Researcher: The target is an HTH hxlR-type domain-containing protein from Actinomycetes.

Target sequence: MTRSRAQDPNVCGVTAAIAVIDGKWKTILLWLLESSPHRPGELRRRLPGLTEKVLTQTLREMETDGLVHREVHDVRPLKTVYSLTAFGRELSEALAPVSDWGHRCLEKLAESQPVS

Starting antibody Fv, each chain numbered sequentially: VH: QVQLVQSGPEVKKPGASVKVSCKASGYIFKFYAISWVRQAPGQGLEWLGWIAPYYGFVNYAQKFQGRVTMTTDTSTSTASMELRSLRSDDTAVYYCARGLFFFFFSKSPDKRKPGDPWGQGTLVTVSS VL: DIQMTQSPVSLSASVGDRVTITCRASQSISSYLNWYQQKPGRAPKLLIYYTSNLQTGGPSRFSGRGSETEFSLTISSLQPEDFATYYCQQSTPNSSTFGQGTKLEIK

Predicted complex (target, then binder):
């Protein structure tokens, strides 16, 4: 927990976990990196609305939180690849029951939203 | 009722681009993926890709990578597919279909219904 | 991309017959396999999803089974309205591909 809000001594584990995945892009990036390592350009190609600036900032936050590893290959051209750390995979596994509950939530919302 | 209503037929020349739209109603648009599938005359179904509206996340079939762009506008519940550099063999009926958005962390099988419903189809004819 | 191979390509059968259509994946797709029915001039219609779940309101004569790379759709007692083309579809998070289709004709 590296953010000031997440480092509050009264923060419960759920609040800390939410703070770590906070923001629009962290969960989808975590998923993409779970399946395989990715270069930044590959991530942006899958997420056209994700600008280079926001992607770089988001990946830096995830790296600071210990979720992703940045590896630099070949000098020319410079090749940067991101992958999940073991700690990042632990978070991915912890999200599974939340995802299951979310699927049930979507089913309930569909039942209660009859018209647009 | 859940509905997907597509834009009307298009006639294009080789080298042009086409944009097919798909307006959704009757469900929470941002929570479901939209798949695009085409069918050439007398042929089978061919998947072009899907888009998840919440993220704008796209996944294109390799055959169409570089020629296809999929977008959504959540304020109008509309998905669009643009196919560029058209050839005569791009003549087909183009369908949108609602898919489930995969929640990517689950270890449980996702048993939700993909491909329900489909739009009515949009005929795109590419001829010189 | 994962290749899906359907067989047979076409099939003729009589009302009341038991019909089985098979679908093979080039690599494991777990149970992420769907079946669609398409009648001429119409959009495909979901019939079976996740290998074996019948679409709401679908006829109980349709059943699906399989896992990993080998799947089948069975119609236990063919009816006149079952004349159509049937497609399998794999749908994993990274891709979705269809089989070539099986045209079912009623004798």
């Amino acid at each position: 927990m590296t953010r000031s809000r997440a480092q509050d001594p009264n923060v419960c584990g759920v609040t800390a976990a939410i703070a770590v995945i906070d923001g629009k892009w962290k969960t989808i990036l975590l998923w993409l990196l779970e399946s395989s390592p990715h270069r930044p350009g590959e991530l942006r190609r899958r997420l056209p609305g994700l600008t280079e600036k926001v992607l770089t900032q988001t990946l830096r936050e995830m790296e600071t939180d210990g979720l992703v590893h940045r590896e630099v290959h070949d000098v020319r051209p410079l090749k940067t690849v991101y992958s999940l750390t073991a700690f990042g995979r632990e978070l991915s596994e912890a999200l599974a029951p939340v995802s299951d509950w979310g699927h049930r939530c979507l089913e309930k919302l569909a039942e209660s939203q009859p018209v647009s | 009722q859940v509905q997907l209503v597509q834009s009307g037929p298009e006639v294009k020349k080789p080298g042009a681009s086409v944009k097919v739209s798909c307006k959704a109603s009757g469900y929470i648009f941002k929570f479901y993926a939209i798949s695009w599938v085409r069918q050439a005359p007398g042929q089978g179904l061919e998947w072009l890709g899907w888009i998840a509206p919440y993220y704008g996340f796209v996944n294109y079939a390799q055959k169409f990578q570089g020629r296809v762009t999929m977008t959504t506008d959540t304020s109008t519940s509309t998905a669009s597919m643009e196919l560029r550099s058209l050839r005569s063999d791009d003549t087909a009926v183009y369908y949108c279909a609602r898919g489930l958005f995969f929640f990517f962390f689950s270890k449980s099988p996702d048993k939700r219904k993909p491909g329900d419903p489909w739009g009515q189809g949009t005929l795109v004819t590419v001829s010189s | 991309d994962i290749q899906m191979t359907q067989s047979p390509v076409s099939l003729s059968a009589s009302v009341g017959d038991r019909v089985t259509i098979t679908c093979r994946a080039s690599q494991s797709i777990s149970s992420y396999l769907n079946w669609y029915q398409q009648k001429p001039g119409r959009a495909p219609k979901l019939l079976i999803y996740y290998t074996s779940n019948l679409q709401t309101g679908g006829p109980s004569r349709f059943s699906g089974r399989g896992s990993e790379t080998e799947f089948s759709l069975t119609i236990s007692s063919l009816q006149p309205e079952d004349f159509a083309t049937y497609y399998c579809q794999q749908s994993t998070p990274n891709s979705s591909t269809f089989g070539q289709g099986t045209k079912l004709e009623i004798k």

Modeller: All structures and binding outcomes here are computed predictions, so experiments might show something different.

Researcher: Is binding worse or better with VH F57->W + F105->E?

Modeller: Far worse, in the prediction. VH F57 lies against target I28, W31, L32, R46 and L47, and VH F105 against target T27, L30, W31, S92 and L95. The mutant cannot be placed reliably. Extra bulk at the first patch or a charge in the largely nonpolar second could be responsible.

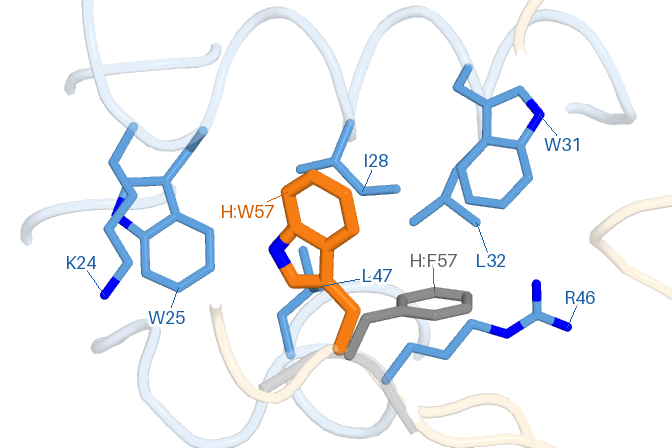
VH F57->W near target I28, W31 and L47, with the old side chain gray, the new one orange and target residues blue. In every panel, a dashed line is a polar contact in that particular model; a bond that most other predictions lack is treated as absent in the text.

Researcher: Characterise the outcome of VH F31->V + F57->V.

Modeller: Predicted binding is about unchanged, so the start remains the working design. VH V31 only grazes target L106, and VH V57 retains just target I28 and L47. Hydrogen bonds to target K24 and T27 disappear, but new packing elsewhere on target R46, H103 and A110 may compensate.

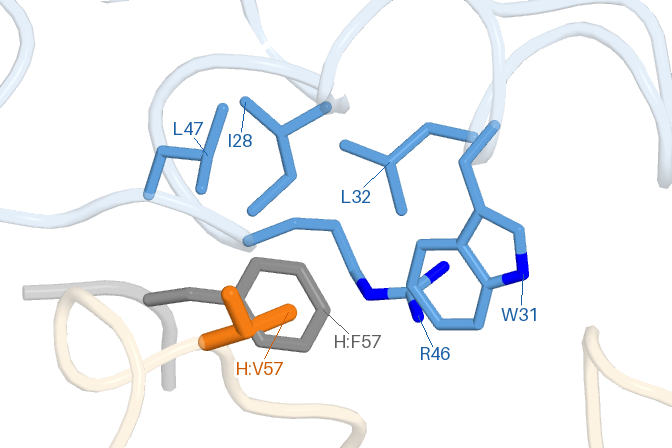
VH F57->V beside target I28, W31, L32, R46 and L47.

Researcher: Give me a call on VH F57->Y + K107->R: keep, cut, or indifferent?

Modeller: Keep; predicted binding improves, and this becomes the working design. VH Y57 covers the same patch as phenylalanine, while VH R107 in CDR-H3 rests on target A96, which lysine scarcely reaches. Either mutation could supply the gain.

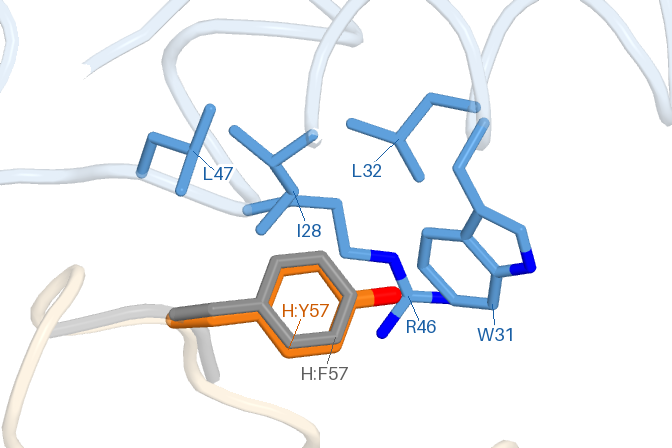
VH F57->Y beside target I28, W31, L32, R46 and L47.

Researcher: Is binding worse or better with VH Y55->W + Y57->Q, both in CDR-H2?

Modeller: Far worse, as modelled. VH W55 still covers target K24, W25 and I28, trading a hydrogen bond to target T27 for one to the K24 backbone. VH Q57 loses target W31, L32 and R46, suggesting that a polar amide suits this greasy patch poorly. VH Y54 also stops packing against target K24, and VH N59 loses its hydrogen bond to target R46.

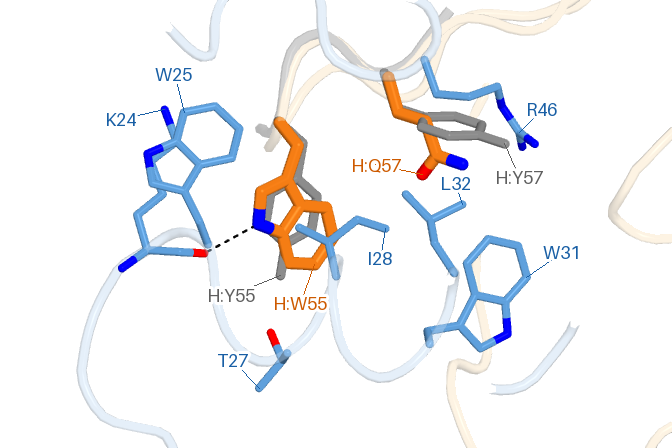
VH Y55->W + Y57->Q with target K24, W25, T27, I28 and W31.

Researcher: How would you characterise VH Y57->G + F105->L?

Modeller: Severely impaired binding is predicted, with no dependable bound structure. Glycine removes the side chain covering target I28, L32 and L47, and leucine replaces the ring against target L30 and W31. Lost hydrophobic packing is a plausible cause.

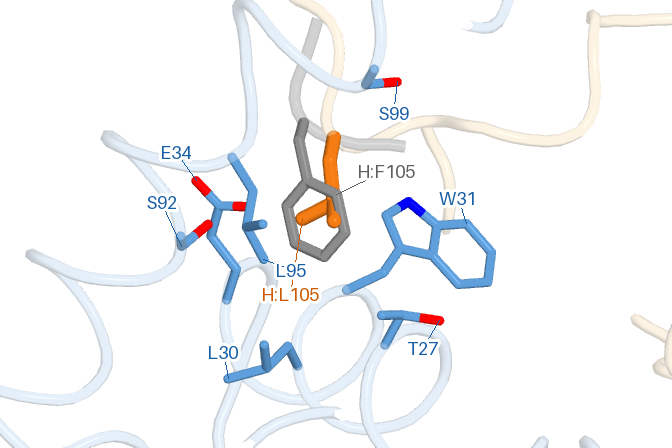
VH F105->L among target T27, L30, W31, S92 and L95.

Researcher: Keep, cut, or indifferent on VH Y55->W + Y57->L?

Modeller: Keep; computed binding improves, and both join the working design. VH W55 again bonds to the target K24 backbone. VH L57 gives up target W31 but holds I28, L32, R46 and L47. Target R46 gains a hydrogen bond from the VH V58 backbone, while VH N59 switches from bonding to packing against it. Round four differs only in having glutamine at VH 57, so leucine is strongly favored between the two, probably for its hydrophobicity.

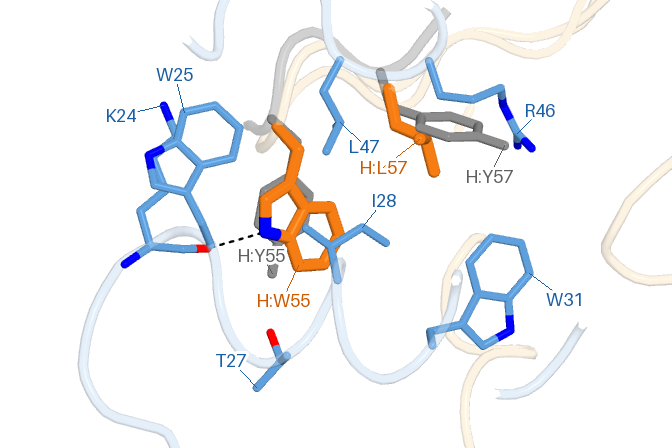
VH Y55->W + Y57->L with target K24, W25, I28, R46 and L47.

Researcher: Does VH F103->R + F104->L make binding worse or better?

Modeller: Neither; the prediction is about level, so neither is adopted. VH F103 has no stable partner, whereas arginine forms a salt bridge with target D100 and leans on target H103. VH L104 preserves the packing on target I28 and W31 and the backbone hydrogen bond to target S99. The contacts don't explain why the additions bring no gain.

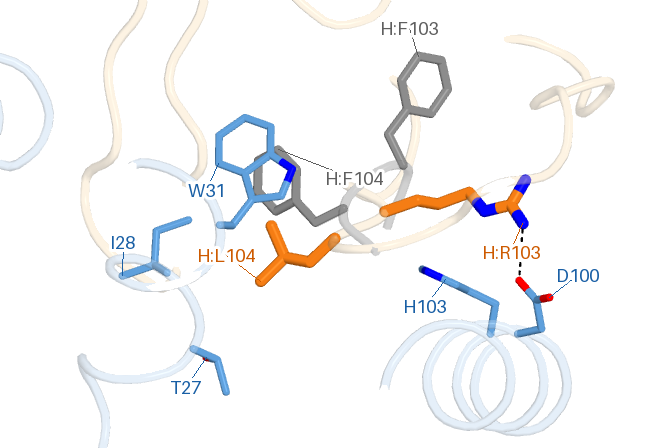
VH F103->R + F104->L with target I28, W31, D100 and H103.

Researcher: Characterise the effect of VH G56->Q + L57->R.

Modeller: Modelled binding is greatly impaired, and no trustworthy pose emerges. VH G56 skims target R46, L47 and P48, where a side chain might not fit. Arginine at VH 57 would bring positive charge into a hydrophobic patch beside target R46. Either could be disruptive.

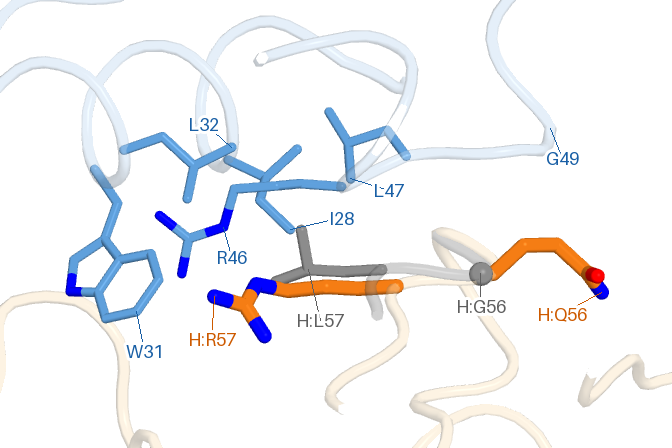
VH G56->Q + L57->R near target I28, L32, R46 and L47.

Researcher: What is your call on VH F104->L + VL N94->K?

Modeller: Indifferent; predicted binding is flat, and the working design stands. VH L104 keeps the phenylalanine's contacts and adds target T27. In CDR-L3, VL N94 only brushes target W31, S35 and R46, and lysine brushes S35 alone, so little seems to be at stake there.

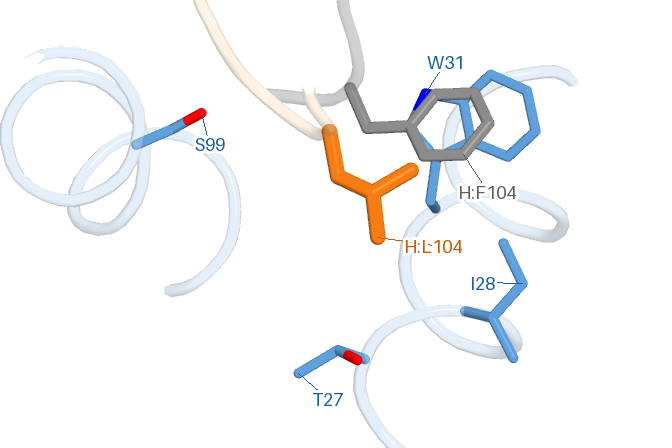
VH F104->L beside target T27, I28, W31 and S99.

Researcher: Worse or better with VH V58->A + F104->L + S106->H?

Modeller: Worse, by prediction. VH V58 hydrogen-bonds through its backbone to target R46 and sits against R46 and P48; alanine hardly reaches R46. Neighboring VH L57 and N59 lose packing on target L32 and R46, respectively. VH L104 keeps its contacts, and VH H106 retains the hydrogen bond to target D100 while adding target H103, so the loosened CDR-H2 is the likelier cause.

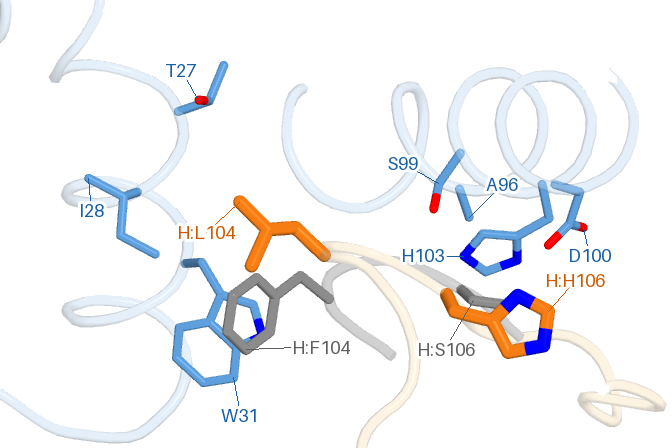
VH F104->L + S106->H with target I28, W31, D100 and H103.

Researcher: Characterise binding with VH N59->K + F104->W + S108->F.

Modeller: Essentially unchanged in the prediction, so none carries forward. VH K59 still meets target R46 but brings like charges together. VH W104 loses the bond to target S99, and VH F105 slips off target T27 and L30. Possibly offsetting this, VH F108 settles against target D100, which also gains a salt bridge from VH R107.

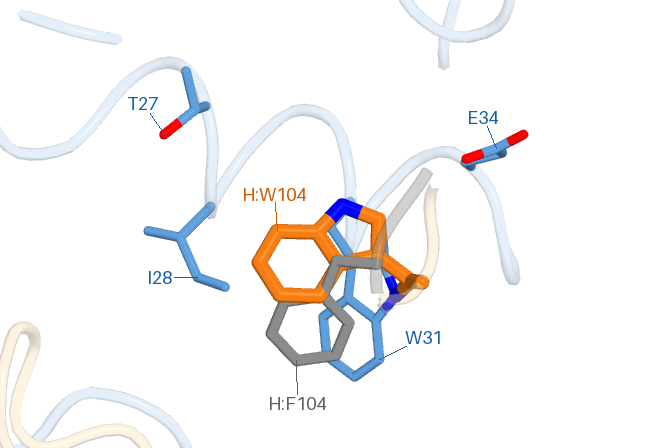
VH F104->W beside target T27, I28, W31 and E34.

Researcher: Give me a call on VH Y32->Q + F103->R + R112->Q.

Modeller: Keep; modelled binding improves, and all three enter the working design. VH R103 now lies against target H103 and forms a salt bridge with target E107. VH Q112 gives up the old arginine's contacts with target D100 and H103, VH Q32 loses a faint touch on target L106, and VH F102 picks up target W31. Since VH R103 brings no net gain in round seven, its surroundings may matter, but no mutation is isolated.

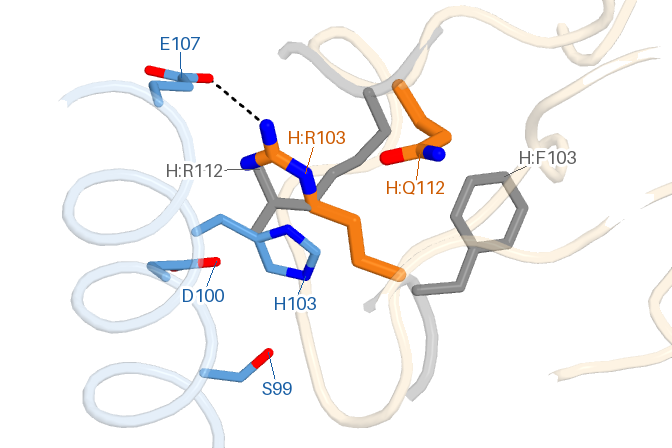
VH F103->R + R112->Q with target S99, D100, H103 and E107.

Researcher: Is binding worse or better with VH N59->G + S108->A?

Modeller: Worse, as computed. Glycine loses most of the packing VH N59 makes on target R46, while VH 108 stays at the fringe of target D100 either way. That loss, or a more flexible backbone, may explain the decline.

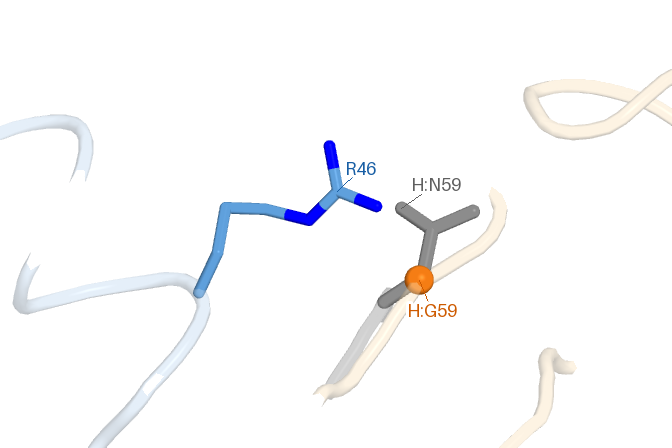
VH N59->G beside target R46.

Researcher: Characterise the outcome of VH V58->Q + N59->W + F105->L.

Modeller: Impaired binding is predicted. VH Q58 keeps its backbone bonds to target R46 but no longer packs against it. VH L105 holds target W31 and L95 while losing T27, L30 and S92. New contacts, including VH W59 on target W31 and L32, apparently do not make up the difference.

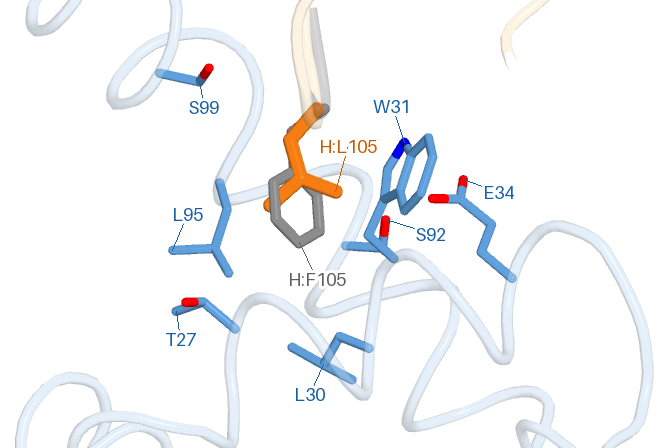
VH F105->L among target T27, L30, W31, S92 and L95.

Researcher: Keep, cut, or indifferent on VH F104->L + R107->Y?

Modeller: Cut; predicted binding worsens. In the working design VH R107 forms a salt bridge with target E34, whereas tyrosine finds no lasting partner. Leucine at VH 104 appears in neutral rounds earlier, which points toward the lost charge pair, though here it also loses target I28.

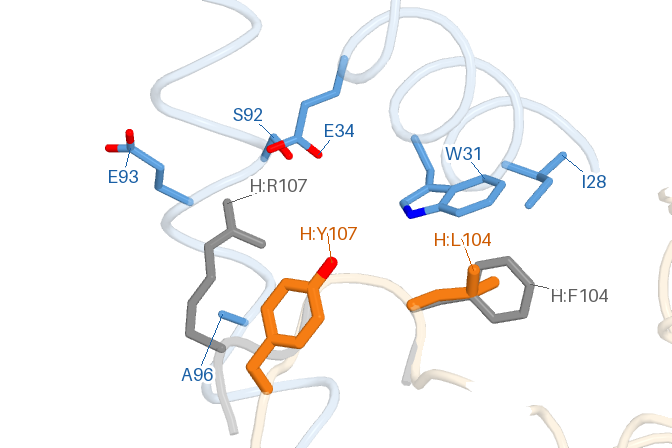
VH F104->L + R107->Y with target I28, W31, E34 and A96.

Researcher: Worse or better with VH Y54->M + F102->L + F105->Y?

Modeller: Worse, the prediction says. VH M54 loses the tyrosine's packing and backbone hydrogen bond with target K24, and VH L102 lets go of target W31. VH Y105 keeps most of its packing and hydrogen-bonds to the backbone of target T27 and W31, so its own effect is unclear.

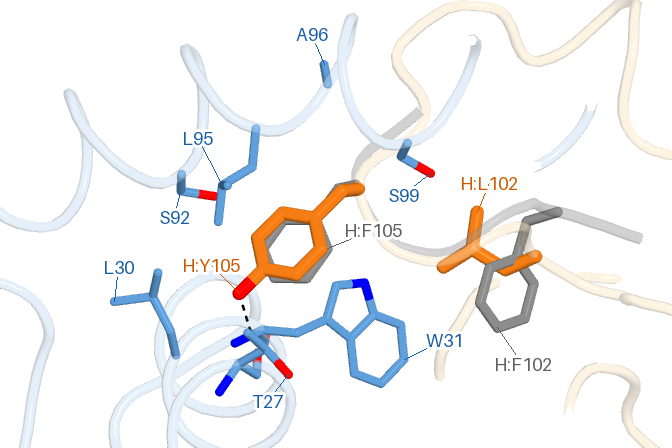
VH F102->L + F105->Y with target T27, L30, W31, S92 and L95.

Researcher: Which design is best overall?

Modeller: The working design from round twelve, carrying VH Y32->Q + Y55->W + F57->L + F103->R + K107->R + R112->Q with VL unchanged. It is predicted to bind far better than the start, with a confidently modelled interface.

Its sequence: VH: QVQLVQSGPEVKKPGASVKVSCKASGYIFKFQAISWVRQAPGQGLEWLGWIAPYWGLVNYAQKFQGRVTMTTDTSTSTASMELRSLRSDDTAVYYCARGLFFRFFSRSPDKQKPGDPWGQGTLVTVSS VL: DIQMTQSPVSLSASVGDRVTITCRASQSISSYLNWYQQKPGRAPKLLIYYTSNLQTGGPSRFSGRGSETEFSLTISSLQPEDFATYYCQQSTPNSSTFGQGTKLEIK

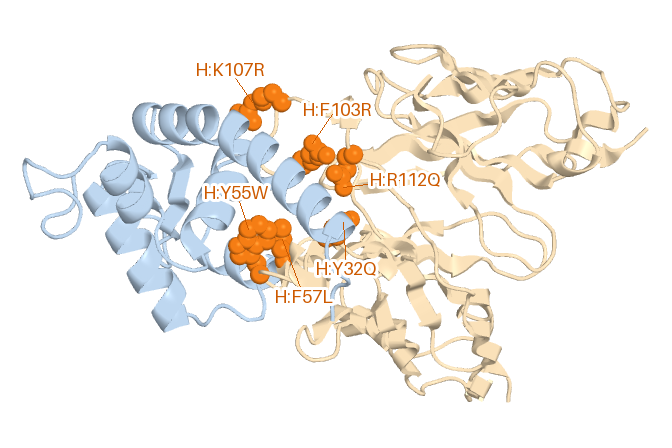
The whole final complex, with the target pale blue, the binder pale orange and side chains that differ from the start as orange spheres.

Researcher: What does this target want from a binder?

Modeller: The predictions favor hydrophobic packing from CDR-H2 and CDR-H3 around target I28 and W31. In CDR-H2, that means aromatics at VH 54 and 55 against target K24, and an uncharged, hydrophobic side chain such as leucine at VH 57. VH V58 and N59 hold target R46 through backbone hydrogen bonds and packing.

In CDR-H3, they favor phenylalanine at VH 105, spanning target T27, L30, W31, S92 and L95. Every variant replacing it fares worse, though always alongside other mutations. VH 104 appears more tolerant of other hydrophobic residues. Polar partners complete the site: VH R103 with target E107, VH R107 with target E34, and VH S106 with target D100.

The predictions argue against glutamine at VH 57 and, less certainly because mutations come together, against glycine, arginine or tryptophan there, a charge at VH 105, shrinking VH 58 or 59, and removing the positive charge at VH 107.